# Nanobody mutations at the surface of a ribbon-helix-helix protein

The target is a ribbon-helix-helix domain-containing protein from Arenibaculum sp., possibly just one domain of it.

Target sequence: MTDPAREDGVRMPRSANPQSQVTRTVVVRGHRTSIRMESVFWHLIESISTTEGLGVDDLLSEIDARRGQLTLTAAVRVFAVTYFKDAPPPR

Starting nanobody, numbered sequentially: QVQLQESGGGLVQPGGSLRLSCAASGSIDDAFVVGWYRQAPGKQREPVAISINERRTDYAEPVKGRFTISRDNAQNKVYLQMNSLKPEDTAVYYCWLLQEENLQFSWGQGTQVTVSS

All structures and binding changes here come from a computer model's assessment of predicted interfaces, not from measurement.

## CDR2 and CDR1 against the target's helices

In the binder's CDR2, I50 contacts target M12, I52 target L44 and F84, R55 target A87, and R56 target S47. What does I50→R + I52→W + R55→L + R56→H do?

Prediction: Predicted affinity decreases sharply, and no reliable pose emerges. Added charge or bulk may disrupt the nonpolar contacts, but no single mutation can be blamed.

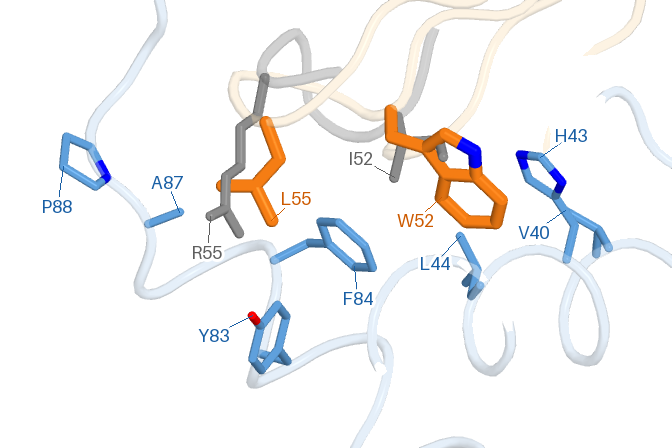
I52→W and R55→L overlaid on the parent's pose near target L44, F84 and A87, with old side chains gray, new ones orange and target residues blue. These views use one predicted model apiece and draw its polar contacts as dashes; only those that persist from model to model count as bonds in the text.

Binder I52 rests on target L44 and F84, while binder N53 hydrogen-bonds to the backbone of target F84 and touches K85. How does I52→N + N53→G fare?

Prediction: The calculation strongly disfavors it and cannot place it confidently. A polar amide probably suits this oily patch poorly, and glycine gives up side-chain contact.

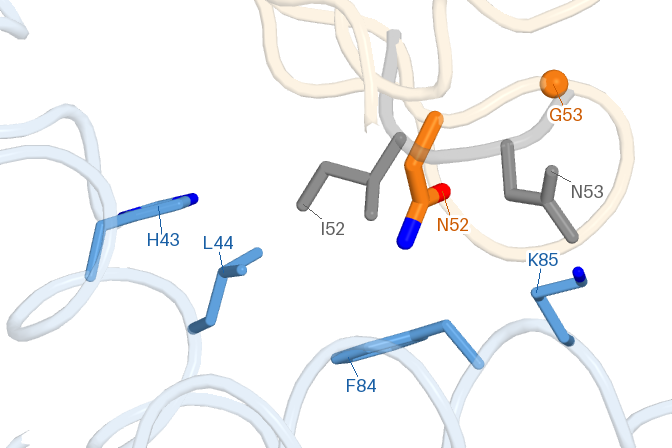
I52→N and N53→G overlaid on the parent's pose near target L44, F84 and K85.

Binder F32, in CDR1, lies against target L44, V81 and F84, and binder R55 against target A87. What follows from F32→M + R55→K?

Prediction: Predicted affinity decreases, with the pose uncertain. Lysine keeps the charge, so flexible methionine replacing a flat ring is the likelier cause.

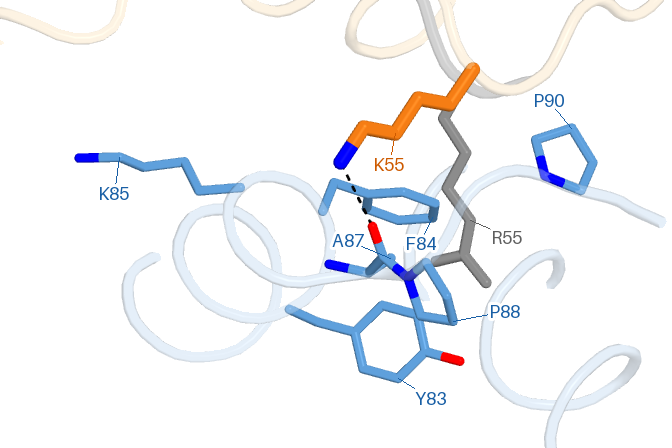
R55→K near target F84, K85 and A87.

Binder L103, in CDR3, touches target F41 and R77. What if it changes along with F32, as F32→K + L103→D?

Prediction: The mutant is heavily disfavored and has no dependable pose. Both mutations put charges against nonpolar surface, a cost that nearby target R77 apparently cannot offset.

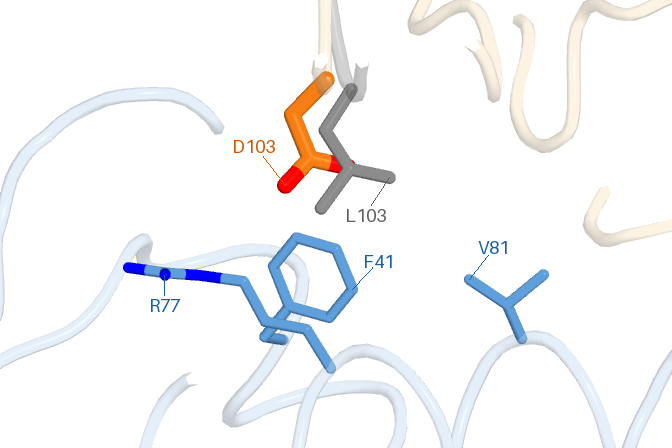
L103→D overlaid on the parent's pose near target F41, R77 and V81.

Binder R55 contacts target A87, and binder Y59 grazes target V10 and M12. What is expected of R55→K + Y59→L?

Prediction: Predicted affinity increases, and this mutant becomes the parent. Binder K55 brushes target F84, K85 and D86, binder L59 grazes target M12, and binder N53 loses its contact with target K85. These faint contacts do not explain the gain, though it supports blaming F32→M earlier.

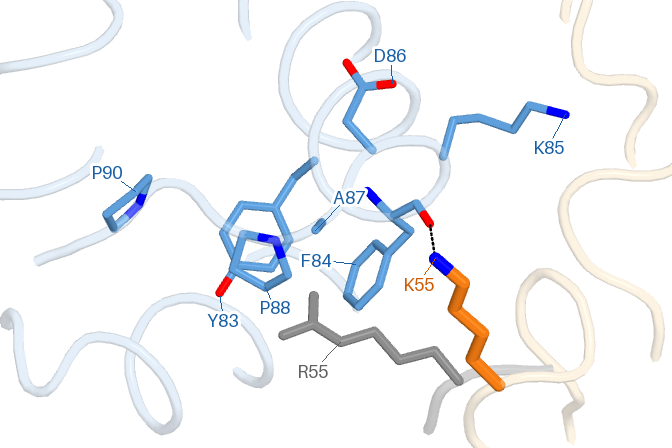
R55→K near target F84, K85 and D86.

## The hydrophobic contacts of CDR3

Binder L98 and L103 both lean on target F41, with L103 also reaching target R77. How does L98→V + L103→R compare with the parent?

Prediction: It is strongly disfavored, and its placement is unresolved. Valine may fall short of target F41, while arginine may be repelled by target R77.

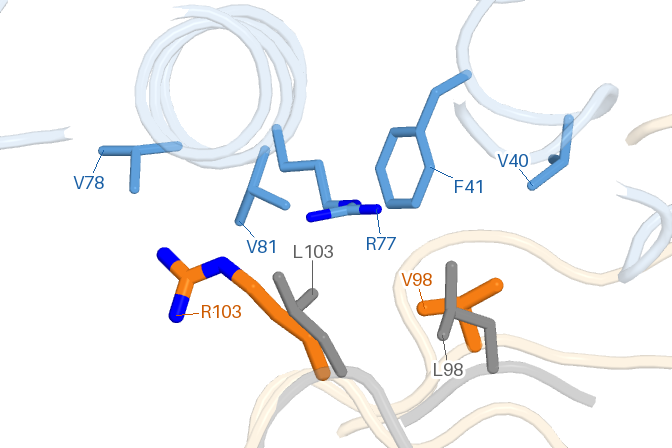
L98→V and L103→R near target F41, R77 and V81.

Binder F32 covers target L44, V81 and F84, and binder F105 spans target P18, Q19, E38 and V40. What does F32→W + F105→Q bring?

Prediction: Predicted affinity drops steeply, without a trustworthy pose. Tryptophan may be too large for its site, and glutamine sacrifices a broad aromatic contact; either could be responsible.

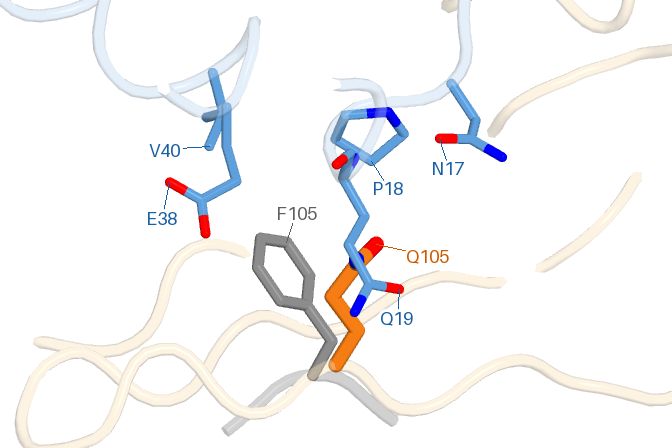
F105→Q overlaid on the parent's pose near target P18, Q19, E38 and V40.

## CDR2 around target H43 and F84

In this parent, binder R56 hydrogen-bonds to target S47, and binder L59 grazes target M12. What happens with R56→E + L59→F?

Prediction: The calculation disfavors it by a wide margin and settles on no pose. Reversing the charge near target D8 could be costly, though the phenylalanine may also contribute.

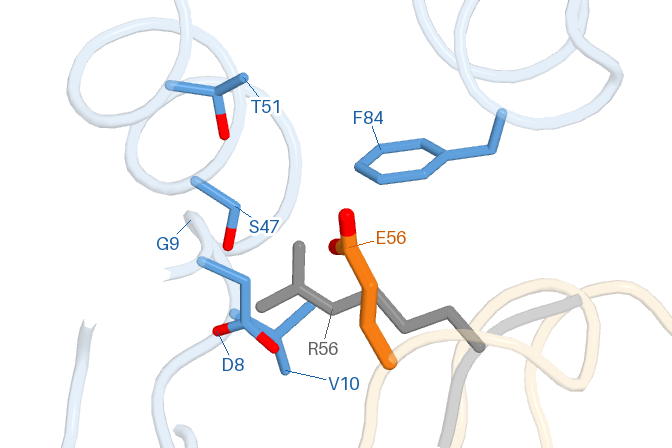
R56→E near target D8, V10 and S47.

Binder I52 contacts target L44 and F84, and binder E54 has no steady partner. Binder D58 touches and hydrogen-bonds to target H43, and binder L103 meets target F41 and R77. How does I52→V + E54→G + D58→E + L103→F fare?

Prediction: It is favored, and all four mutations pass into the new parent. Binder V52, E58 and F103 keep their predecessors' partners, and G54 makes no steady contact. Binder N53 regains target K85 and binder E100 gains target V81, while binder I50 loses a contact with target H43. A ring beside target F41 and a longer acid reaching H43 may fit better, but the credit cannot be divided.

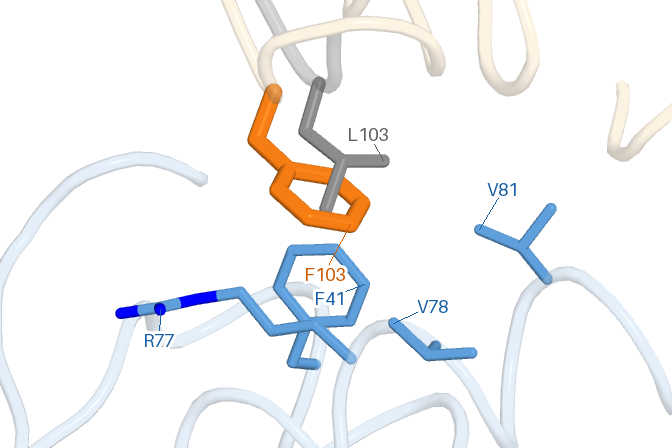
L103→F near target F41, R77 and V81.

Binder N53 hydrogen-bonds to the backbone of target F84 and touches K85, while binder L59 skims target M12. What is the effect of N53→A + L59→Y?

Prediction: Predicted affinity rises, making this the parent. Binder A53 gives up the hydrogen bond but nestles against target F84 and K85, and the restored binder Y59 only skims target M12. A methyl group may suit this spot better than an amide, although the tyrosine could share the credit.

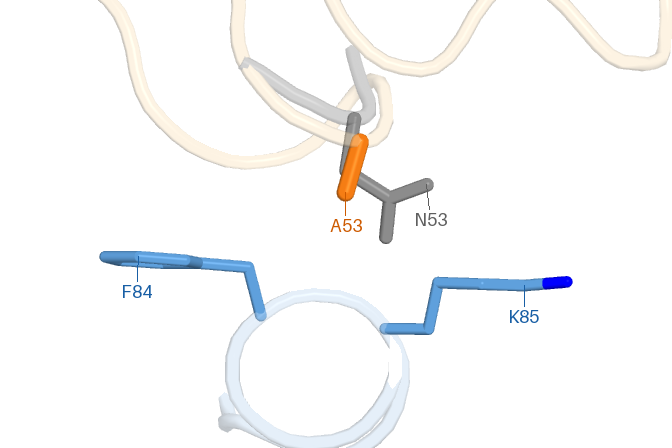
N53→A beside target F84 and K85.

Binder R56 now lies against target F84 and P90, while binder Q104, in CDR3, has no steady partner. What does R56→L + Q104→E do?

Prediction: Predicted affinity decreases greatly. Binder L56 keeps target F84 but loses P90, binder E104 finds no steady partner, and binder K55 gains target A87. Such modest shifts hardly account for the loss.

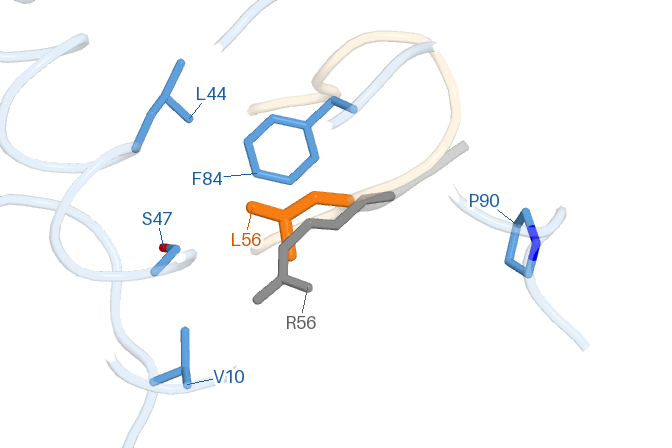
R56→L near target S47, F84 and P90.

Binder Q99, also in CDR3, likewise lacks a steady partner. With the same R56 contacts at stake, how does R56→L + Q99→L fare?

Prediction: The calculation is essentially indifferent, so the parent stays. Binder L56 and K55 shift as before, and L99 makes no steady contact. Losing target P90 therefore seems insufficient to explain the previous drop.

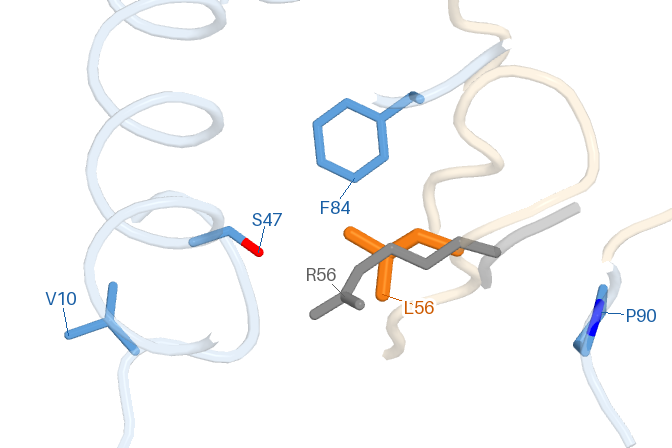
R56→L near target V10, F84 and P90.

Binder V52 sits on target L44 and F84, and binder Y59 grazes target M12. What comes of V52→M + Y59→F?

Prediction: The mutant is strongly disfavored. Binder M52 keeps the same partners, while F59 has no steady contact. Methionine may fit less well than a compact, branched side chain, but both mutants carrying F59 do badly, so the cause is unsettled.

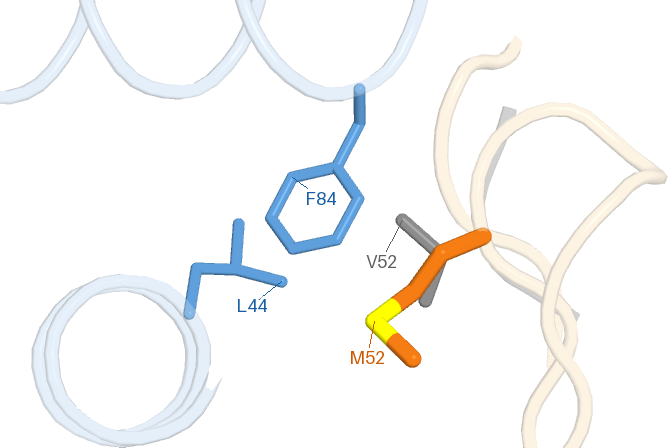
V52→M beside target L44 and F84.

Binder A53 touches target F84 and K85, and binder E58 both rests on and hydrogen-bonds to target H43. What if they revert, as A53→N + E58→D?

Prediction: Predicted affinity falls a long way. Binder N53 and D58 hydrogen-bond to target F84's backbone and H43, respectively, but the packing at both positions disappears. Binder K55 also loses a hydrogen bond to target K85's backbone. Close packing appears to matter here beyond hydrogen bonding alone.

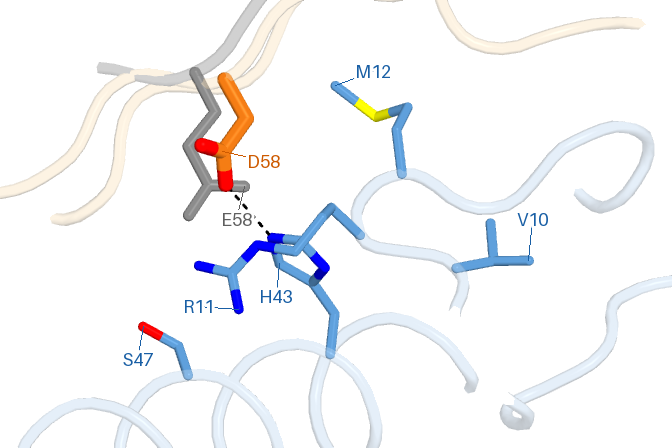
E58→D near target M12, H43 and S47.

## The rim and the face toward target M12 and P18

Neither binder D30, in CDR1, nor binder Q104 touches the target steadily. What is expected of D30→N + Q104→E?

Prediction: Predicted affinity is about unchanged, and the parent is retained. Neither new residue finds a steady partner. R56→L and Q104→E each seem tolerated in other pairings, so their poor result together remains unexplained.

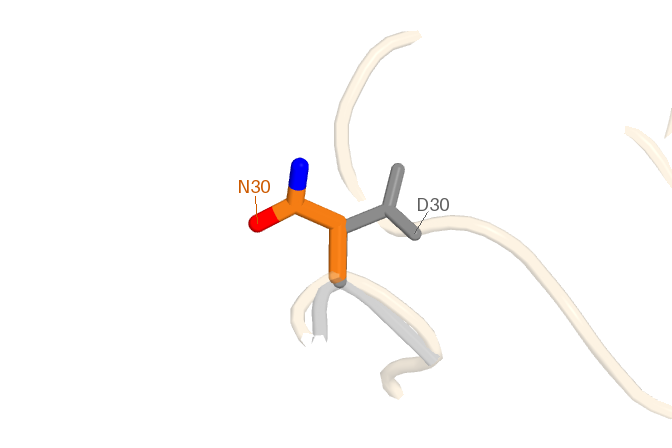
D30→N, with no target residue close enough to be drawn.

Binder I50 contacts target M12, which binder Y59 also grazes. Binder L98 meets target F41, and binder F105 covers target P18, Q19, E38 and V40. How does I50→E + Y59→D + L98→F + F105→L fare?

Prediction: It is heavily disfavored, with no convincing pose. Acids beside a nonpolar methionine are a plausible cause, as is redistributing bulk in CDR3.

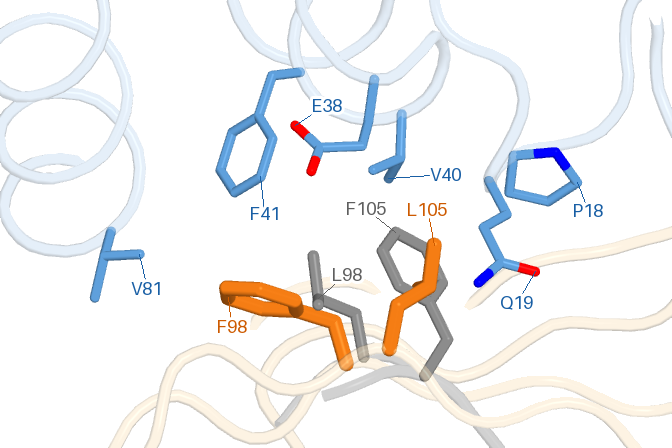
L98→F and F105→L near target P18, V40 and F41.

## The whole interface

The best design is the parent formed by N53→A + L59→Y. Relative to the start it carries I52→V + N53→A + E54→G + R55→K + D58→E + L103→F. Its predicted affinity is much higher, and its interface is modelled with confidence.

Final sequence: QVQLQESGGGLVQPGGSLRLSCAASGSIDDAFVVGWYRQAPGKQREPVAISVAGKRTEYAEPVKGRFTISRDNAQNKVYLQMNSLKPEDTAVYYCWLLQEENFQFSWGQGTQVTVSS

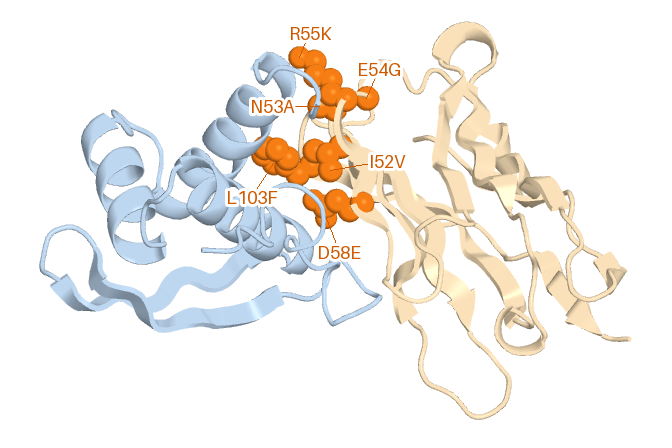
The final complex, with the target pale blue, the binder pale orange and side chains that differ from the start as orange spheres.

The predictions favor snug nonpolar cover for the target's helices. Around target L44, V81 and F84, that means phenylalanine at binder 32, a compact branched residue at 52 and alanine at 53. Target F41 is served by binder L98 and F103. Binder W96, F105 and W107 surround target P18, while binder P47 and I50 cover target M12.

The favored design adds well-placed polar contacts: binder E58 to target H43, binder K55 to the backbone of target K85 and A87, and a salt bridge from binder E100 to target K85.

The calculation disfavors mutants that put charge at binder 32, 50 or 103, replace the rings at 32 or 105, or place a polar or longer side chain at 52. Because every mutant combines changes, these preferences are inferences from combinations.